The starting design was an antibody Fv modelled against a DUF7848 domain-containing protein from Streptomyces, sitting over a helix and the loop that leads into it.

Target sequence: MTHRRRYRYVEMNLAPDPAADPYTVRATCLTCADQSPEPEPSQSITGQHQQAQRWCTSHAARDHPDGRHLRYTAHVTLRWLVTPAEDIGPIAP

Starting design: VH: EVQLVESGGGLVQPGGSLRLSCAASGFTIRDGDIHWVRQAPGKGLEWLGEIHPLFRVRDYADSVKGRFTISADTSKNTAYLQMNSLRAEDTAVYYCARDGDDFFLGGIDYWGQGTLVTVSS VL: DIQMTQSPSSLSASVGDRVTITCRASQDVDDNLAWYQQKPGKAPKLLIYSADTLESGVPSRFSGSGSGTDFTLTISSLQPEDFATYYCQQGFFVPQTFGQGTKVEIK

Predicted starting complex, target first:
């Protein structure tokens, strides 16, 4: 039997990271790189999107010395934790 | 036409388990934000949790966290509520519902007709 | 958790009356506030979202106002079909929460 130093194949679970906000939405102005405010802790998906959208329209309505700021991106950040579905022991050398 | 249909309600003993289904038509649940809300007989509305299948976002009310699990099968266009360790106070009509599909409207605009869960010894 | 407190818990009114229901959040929920109407044996129906935006197909006699912590639903001229229970709901924080409801009854 050939000696094999391989990982034991284990099903991995992917879930939101309980030590972090699992979901944040921010917008960025493509003209000046300013961003919408960081979401509040425990703020809902819907609330974060609405705030980011309102920030964009408010930011676009301001007087900017460098012209009109009309283009934006929205950024969704997910924070995950990966765990093995079962305990895995040390990998033998 | 947007529709949500709950099924799987019934009578169960305390400590038991039950799985509710929420079949969606007229929209794709992958892109939606699906909520579960319950109403005990003669009482007000209680939000239980939500799932956004595309982003794999799941949130729960403290009253059910650890006992209830929300999931979705996008190939069947169906959301689920798995209820474990049921208690008498879980007796209610259970609704599934959709929070808008465009621009995150901030309101739950389509509701199923509900399914009754009775937890009684 | 954010507590949503409605006032009054119930009221009696006549067709044609102006009805005002208030909702107070225990913390600032910006304008992420919805109003629902529910009739016995039926699912809730969305009336107002984002505090003041009327849902499509809802009669214009319904209006919402407020932001932050204090919100109001107004029915300018009550109609027979408006006798129902009304709920406010904040969606700004998880867990999302409903008010306890306001029952509007015929006098």
């Amino acid at each position: 039997m050939t000696h094999r130093r391989r990982y034991r194949y284990v099903e991995m679970n992917l879930a939101p990271d309980p030590a972090a906000d699992p979901y944040t939405v921010r917008a960025t102005c493509l003209t000046c790189a300013d961003q919408s405010p960081e979401p509040e802790p425990s703020q809902s998906i819907t609330g974060q999107h609405q705030q980011a959208q309102r920030w964009c329209t408010s930011h676009a309505a301001r007087d900017h010395p460098d012209g009109r700021h009309l283009r934006y991106t929205a950024h969704v950040t997910l924070r995950w934790l990966v765990t093995p579905a079962e305990d895995i022991g040390p990998i033998a050398p | 036409e947007v529709q949500l249909v709950e099924s799987g309600g019934g009578l169960v003993q305390p400590g038991g388990s039950l799985r509710l289904s929420c079949a969606a038509s007229g929209f794709t649940i992958r892109d939606g934000d699906i909520h579960w809300v319950r109403q005990a007989p003669g009482k007000g509305l209680e939000w239980l949790g939500e799932i956004h299948p595309l982003f794999r976002v799941r949130d729960y009310a403290d009253s059910v966290k650890g006992r209830f699990t929300i999931s979705a099968d996008t190939s069947k266009n169906t959301a689920y509520l798995q209820m474990n360790s049921l208690r008498a106070e879980d007796t209610a009509v259970y609704y599934c519902a959709r929070d808008g599909d465009d621009f995150f409207l901030g309101g739950i605009d389509y509701w199923g007709q509900g399914t009754l869960v009775t937890v009684s010894s | 958790d954010i507590q949503m407190t409605q006032s009054p818990s119930s009221l009696s009114a006549s067709v044609g009356d102006r009805v005002t229901i208030t909702c107070r959040a225990s913390q600032d929920v910006d304008d992420n506030l919805a109003w629902y109407q529910q009739k016995p044996g039926k699912a809730p129906k969305l009336l107002i979202y984002s505090a003041d935006t009327l849902e499509s197909g809802v009669p214009s006699r319904f209006s919402g106002s407020g932001s932050g912590t204090d919100f109001t639903l107004t029915i300018s001229s009550l109609q027979p079909e408006d006798f129902a229970t009304y709920y406010c709901q904040q969606g700004f924080f998880v867990p999302q929460t409903f008010g306890q409801g306001t029952k509007v009854e015929i006098k």

Binder residues carry H: or L: for the heavy or light chain, and target residues have no prefix. Numbering is sequential along each chain. All structures and binding outcomes here were computed, and none was measured.

CDR-L3 ran along the target loop, with L:G91, L:F92 and L:V94 hydrogen bonding through their backbones to S42 or S44. On the helix, H:F104 of CDR-H3 lay against T46 and H49, while Q50 formed hydrogen bonds with the CDR-H3 backbone, L:N32 and L:S50. L:D31 made a salt bridge with R54. To one side, H:F55 and H:V57 of CDR-H2 rested on a hydrophobic patch formed by Y23, I45 and V76. Each mutant was built from and compared with the working design, meaning the best one up to that point.

L:V94L was predicted to be beneficial. Valine in this CDR-L3 position had paired its backbone with that of S42 and touched S44. Leucine kept these contacts and also reached Q43, so its extra length probably let it cover more of the loop. Contacts shifted elsewhere too: the backbones of L:D31 and L:N32 gained hydrogen bonds to Q50, and H:L105 traded its bond to Q50 for packing. This mutant became the working design.

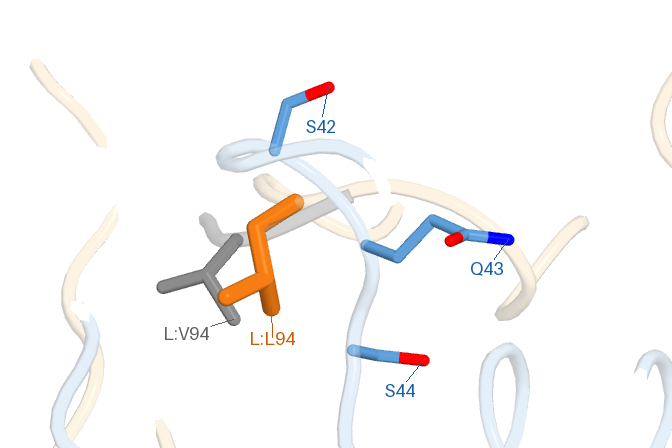
L:V94L beside S42, Q43 and S44, with the old side chain in gray, the new one in orange and target residues in blue. The close-ups each come from a single predicted structure, whose polar contacts are dashed; the discussion ignores those that don't recur across predictions.

H:F104P was computed to be neutral. The phenylalanine had been lying on I45 and H49, and proline settled on T46 and H49. Backbone hydrogen bonds from H:F103 to Q53 and from L:D31 and L:N32 to Q50 disappeared. A compact nonpolar ring could apparently stand in for the aromatic one in this setting, but it brought no advantage and was not kept.

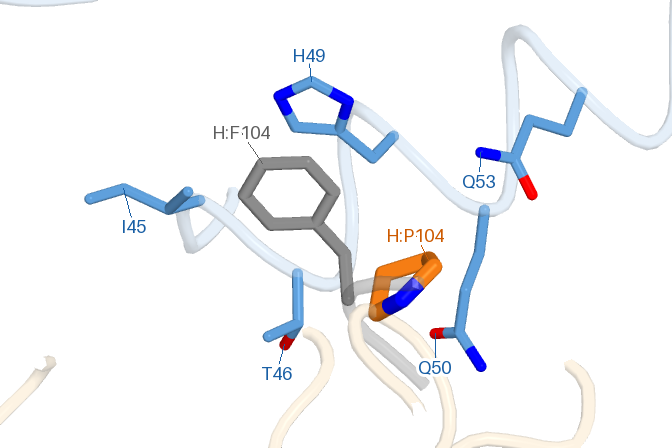
H:F104P with target residues I45, T46, H49, Q50 and Q53.

With H:F104Y + H:L105S, the modelled interaction got weaker. The mutant could not be placed on the target with confidence, leaving nothing to compare with the old packing of H:F104 on I45 and H49 and of H:L105 on Q50. Both substitutions made CDR-H3 more polar, which may have been costly, but their effects could not be separated.

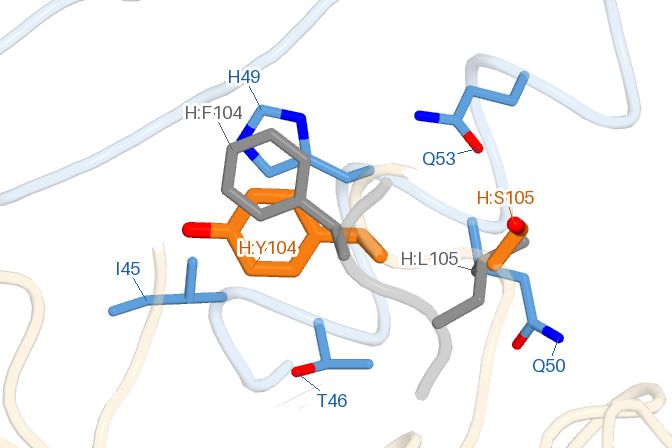
H:F104Y + H:L105S with target residues I45, T46, H49, Q50 and Q53.

H:F104P + H:L105I was strongly disfavored by the calculation. Here too, no reliable binding geometry emerged. Since proline alone had been neutral in the same working design, suspicion fell on isoleucine or on the combination. A β-branched residue directly after proline restricts the backbone, and may have kept CDR-H3 from fitting the helix.

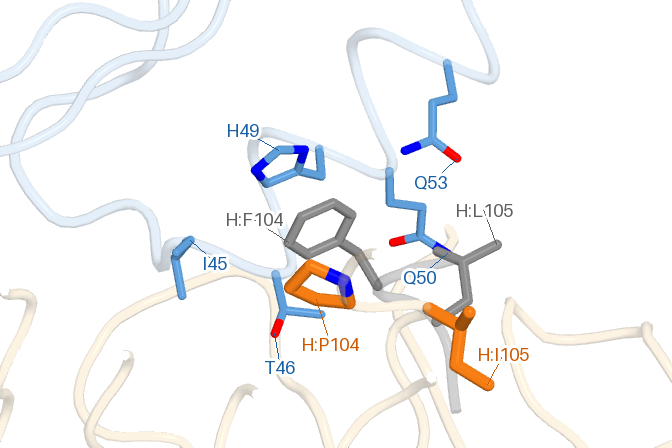
H:F104P + H:L105I near I45, T46, H49, Q50 and Q53 of the target.

L:L94R was predicted to bind more weakly. Arginine preserved the backbone pairing with S42 and the contact with S44, and added a hydrogen bond to the backbone of P41. However, it gave up leucine's packing on Q43, and the contacts around Q50 shifted back toward their starting arrangement. The new bond, on a probably solvent-exposed loop, seemed a poor exchange, and leucine stayed.

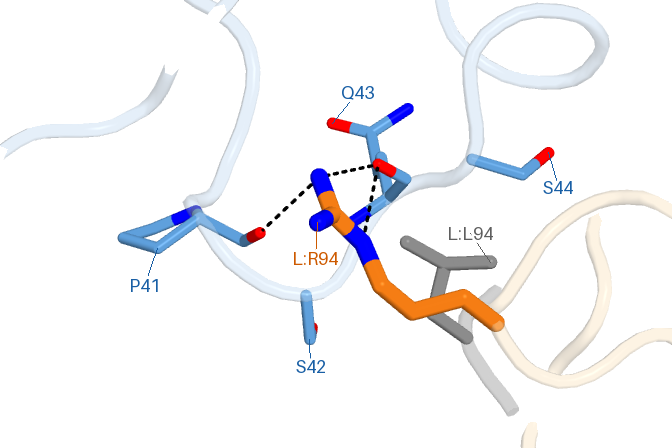
L:L94R along the target loop at P41, S42, Q43 and S44.

The calculation favored L:D31Y, in CDR-L1. In the working design, the aspartate's contact had been a backbone hydrogen bond to Q50. Tyrosine instead lay against R54 and hydrogen bonded to it, a plausible match because an aromatic ring offers a broad surface to arginine's long, flat-ended side chain. The backbones of H:F104 and H:L105 also gained bonds to Q50, while those from L:N32 to Q50 and L:G91 to T46 were lost. The substitution was carried forward.

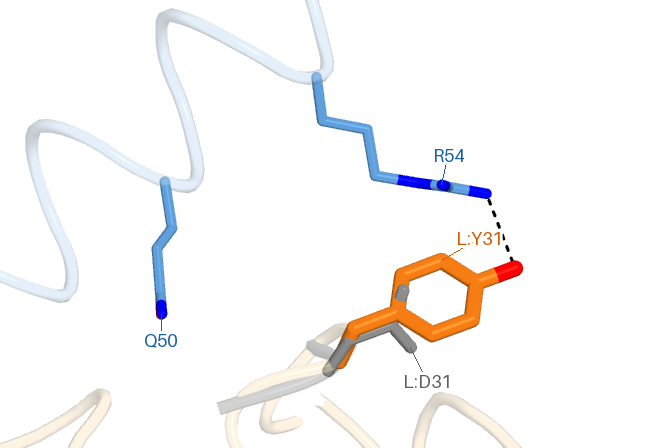
L:D31Y with target residues Q50 and R54.

H:L105F was computed to be highly unfavorable. Leucine had held Q50 through a backbone hydrogen bond, whereas phenylalanine hardly reached that residue. Nearby, H:F103 moved its packing from Q53 to H49. The bulky, rigid ring probably displaced the loop, showing how a side chain can matter even where the contact is made by the backbone.

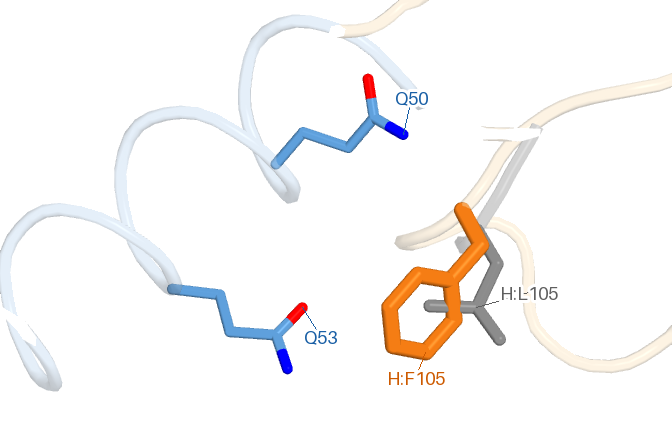
H:L105F with target residues Q50 and Q53.

L:F93S weakened the modelled interaction. The phenylalanine in CDR-L3 had covered S42 and Q43. Serine replaced that packing with a hydrogen bond to S42, and the neighboring L:F92 lost touch with Q51. Although this target loop is polar, it appeared to reward surface coverage more than a small polar partner.

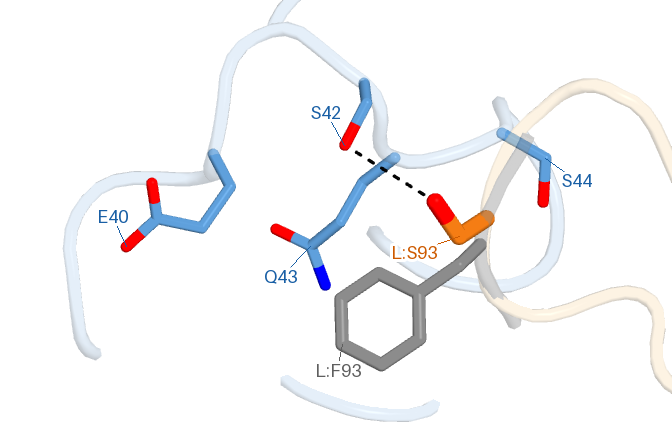
L:F93S beside E40, S42, Q43 and S44 of the target.

H:F104P, now made in the design carrying L:Y31, was predicted to be deleterious. By this stage H:F104 packed on T46 and H49 and had a backbone hydrogen bond to Q50. Proline touched H49 and Q53 but lacked that bond. H:L105 also lost its bond to Q50, and H:F103 let go of Q53. Proline has no amide hydrogen and constrains the chain, which may have mattered more once this stretch of backbone was bonded to Q50. That would explain why the same substitution had been neutral earlier.

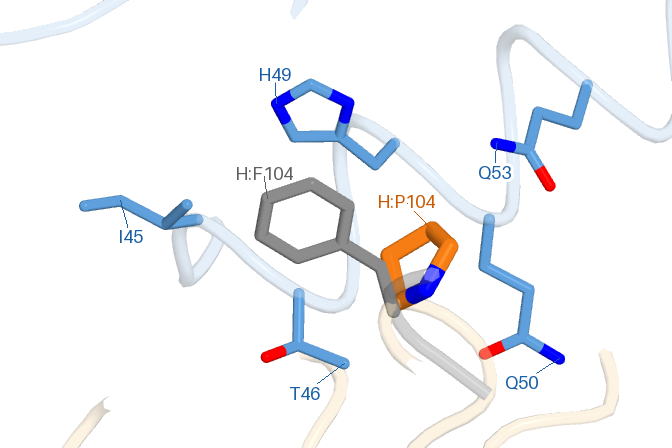
H:F104P shown against I45, T46, H49, Q50 and Q53 of the target.

The mutant H:F55Q was predicted to bind far more weakly. Phenylalanine in CDR-H2 had spanned the strand residues Y23 and L78. Glutamine stayed on Y23 but touched I45 in place of L78. Putting a polar amide among these hydrophobic side chains was the likely cost, and a new contact between L:F93 and E40 did not offset it.

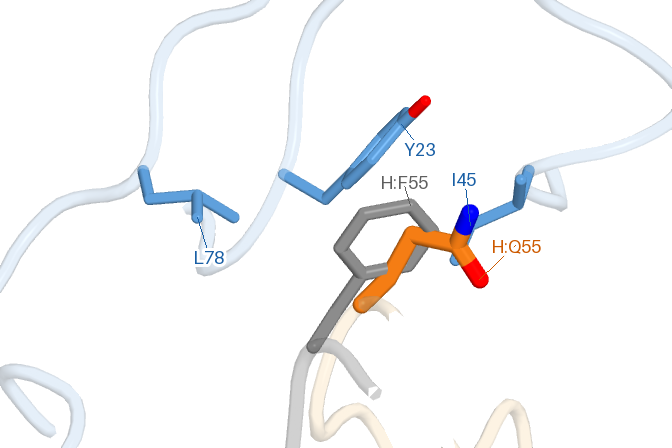
H:F55Q with target residues Y23, I45 and L78.

H:F55P was computed to be unfavorable. Proline retained Y23 and L78 and added I45, so its own contacts did not explain the result. Elsewhere, H:V57 came off I45 and H:F103 lost its hydrogen bond to Q53. Proline may have altered the loop's shape, and it offered less surface than an aromatic ring.

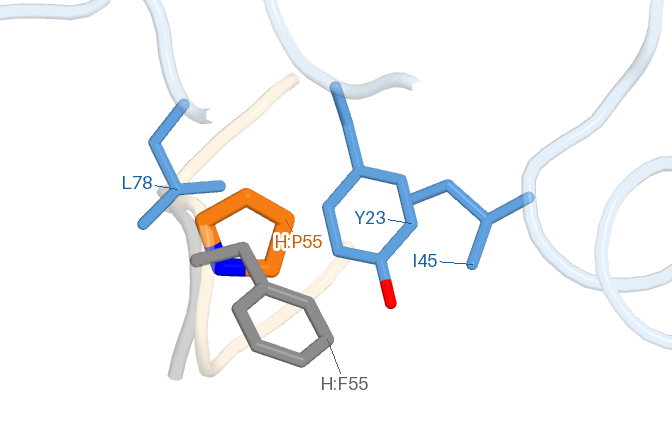
H:F55P among Y23, I45 and L78 of the target.

For H:L105R + L:L94K, the prediction was tighter binding. Arginine made the same backbone hydrogen bond to Q50 as leucine. Lysine kept the backbone pairing with S42 and the packing on Q43, while its other contact moved from S44 to S42. Neither formed a salt bridge, and such small differences did not account for the gain. It could not be assigned to either substitution alone, and both entered the working design.

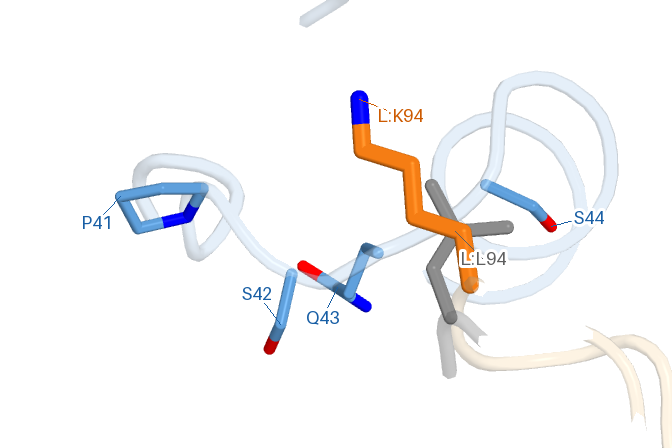
L:L94K beside target residues P41, S42, Q43 and S44.

H:F55L was disfavored by the calculation. Like glutamine, leucine touched Y23 and I45 and left L78 uncovered. H:V57 gained Y23 but lost P22, and H:R56 came away from P16. Hydrophobicity alone therefore seemed insufficient. With glutamine, proline and leucine all falling short, the size and flat shape of phenylalanine were the likeliest reasons for its advantage.

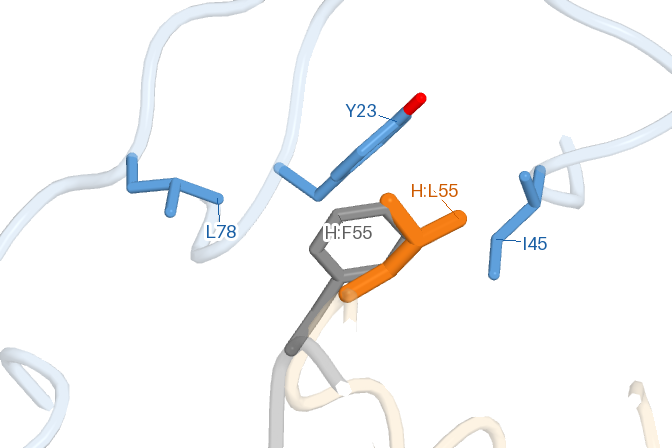
H:F55L with target residues Y23, I45 and L78.

The modelled interaction got weaker with H:F103M. Phenylalanine at this CDR-H3 position had both packed on Q53 and hydrogen bonded to it through the backbone. Methionine kept only the bond, and L:D30 also lost its packing on R54. A slender, flexible side chain probably covered this part of the helix less well than a ring.

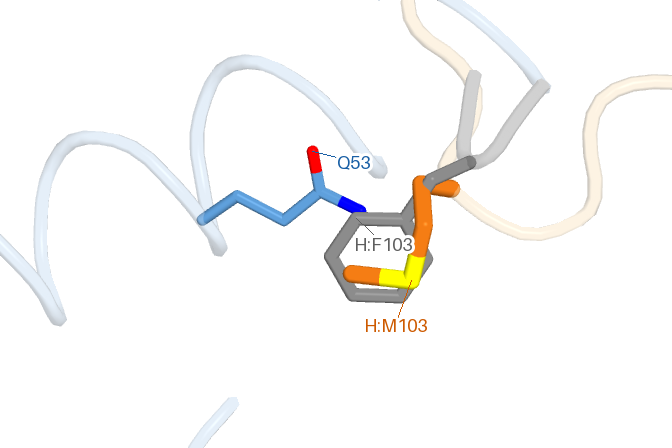
H:F103M next to Q53 of the target.

H:V57D was predicted to be deleterious. Valine had sat against P22 and I45, and aspartate retained only I45. A carboxylate is costly to strip of water, and these nonpolar neighbors offered it nothing in return, which probably outweighed an added contact between L:K94 and S44.

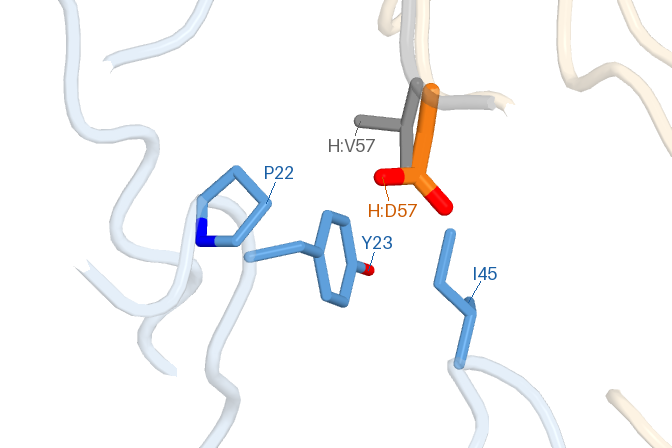
H:V57D with target residues P22, Y23 and I45.

H:F103T + L:K94L was computed to be unfavorable. Threonine only grazed Q53, losing the packing and the backbone hydrogen bond that phenylalanine had made. Leucine kept the backbone pairing with S42 but rested on S44 instead of S42 and Q43. The loss at Q53 echoed the methionine result, but with both positions changed, this mutant did not settle whether lysine was preferable to leucine.

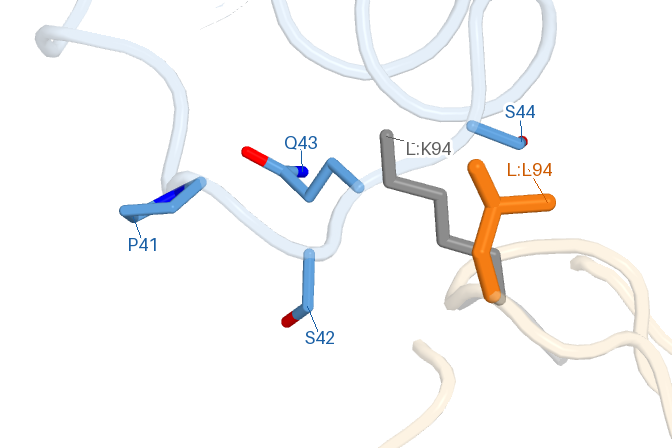
L:K94L along P41, S42, Q43 and S44 of the target.

L:F92S was predicted to bind more weakly. Serine preserved the backbone hydrogen bonds to S44 but lost phenylalanine's packing on Q43 and G47. Glycine has no side chain and leaves room on the helix surface, which the ring had presumably filled. Phenylalanine was retained.

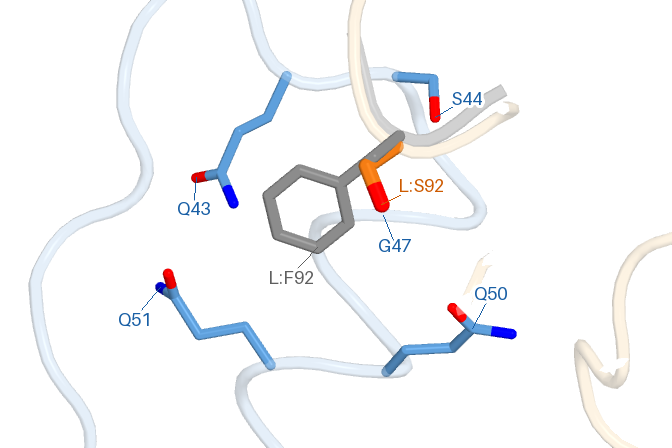
L:F92S with target residues Q43, S44, G47, Q50 and Q51.

The best design overall was the one reached with H:L105R + L:L94K, differing from the start by H:L105R + L:D31Y + L:V94K. It was predicted to bind much more tightly than the starting design, although confidence in its modelled interface was only moderate.

Final design: VH: EVQLVESGGGLVQPGGSLRLSCAASGFTIRDGDIHWVRQAPGKGLEWLGEIHPLFRVRDYADSVKGRFTISADTSKNTAYLQMNSLRAEDTAVYYCARDGDDFFRGGIDYWGQGTLVTVSS VL: DIQMTQSPSSLSASVGDRVTITCRASQDVDYNLAWYQQKPGKAPKLLIYSADTLESGVPSRFSGSGSGTDFTLTISSLQPEDFATYYCQQGFFKPQTFGQGTKVEIK

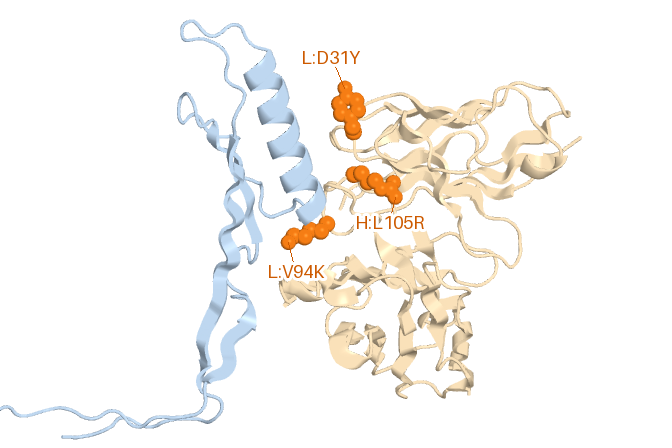
The whole final complex, with the target in pale blue, the binder in pale orange and side chains that differ from the start as orange spheres.

Along the target loop from S42 to S44, the predictions favored backbone pairing with CDR-L3 together with side chains large enough to cover it. That meant phenylalanine at L:92 and L:93, where serine fell short. At L:94 it meant a side chain that reached Q43, as leucine did when it replaced valine and lysine did alongside H:R105. Arginine was disfavored there.

On the helix, the predictions favored phenylalanine at H:103 against Q53, phenylalanine at H:104 against T46 and H49, and tyrosine at L:31 against R54, which in the final model also formed a salt bridge with L:D30. Q50 was held by L:N32 and the backbones of H:104 and H:105. Leucine or arginine suited H:105, the latter tested only with L:K94, while phenylalanine there was strongly disfavored. Proline at H:104 was neutral at best.

The patch formed by P22, Y23, I45 and L78 favored nonpolar partners, with phenylalanine at H:55 and valine at H:57. On these predictions, the changes to avoid were polar or charged groups on that patch, smaller replacements for the interface phenylalanines, and substitutions that pulled the CDR-H3 backbone away from Q50 and Q53.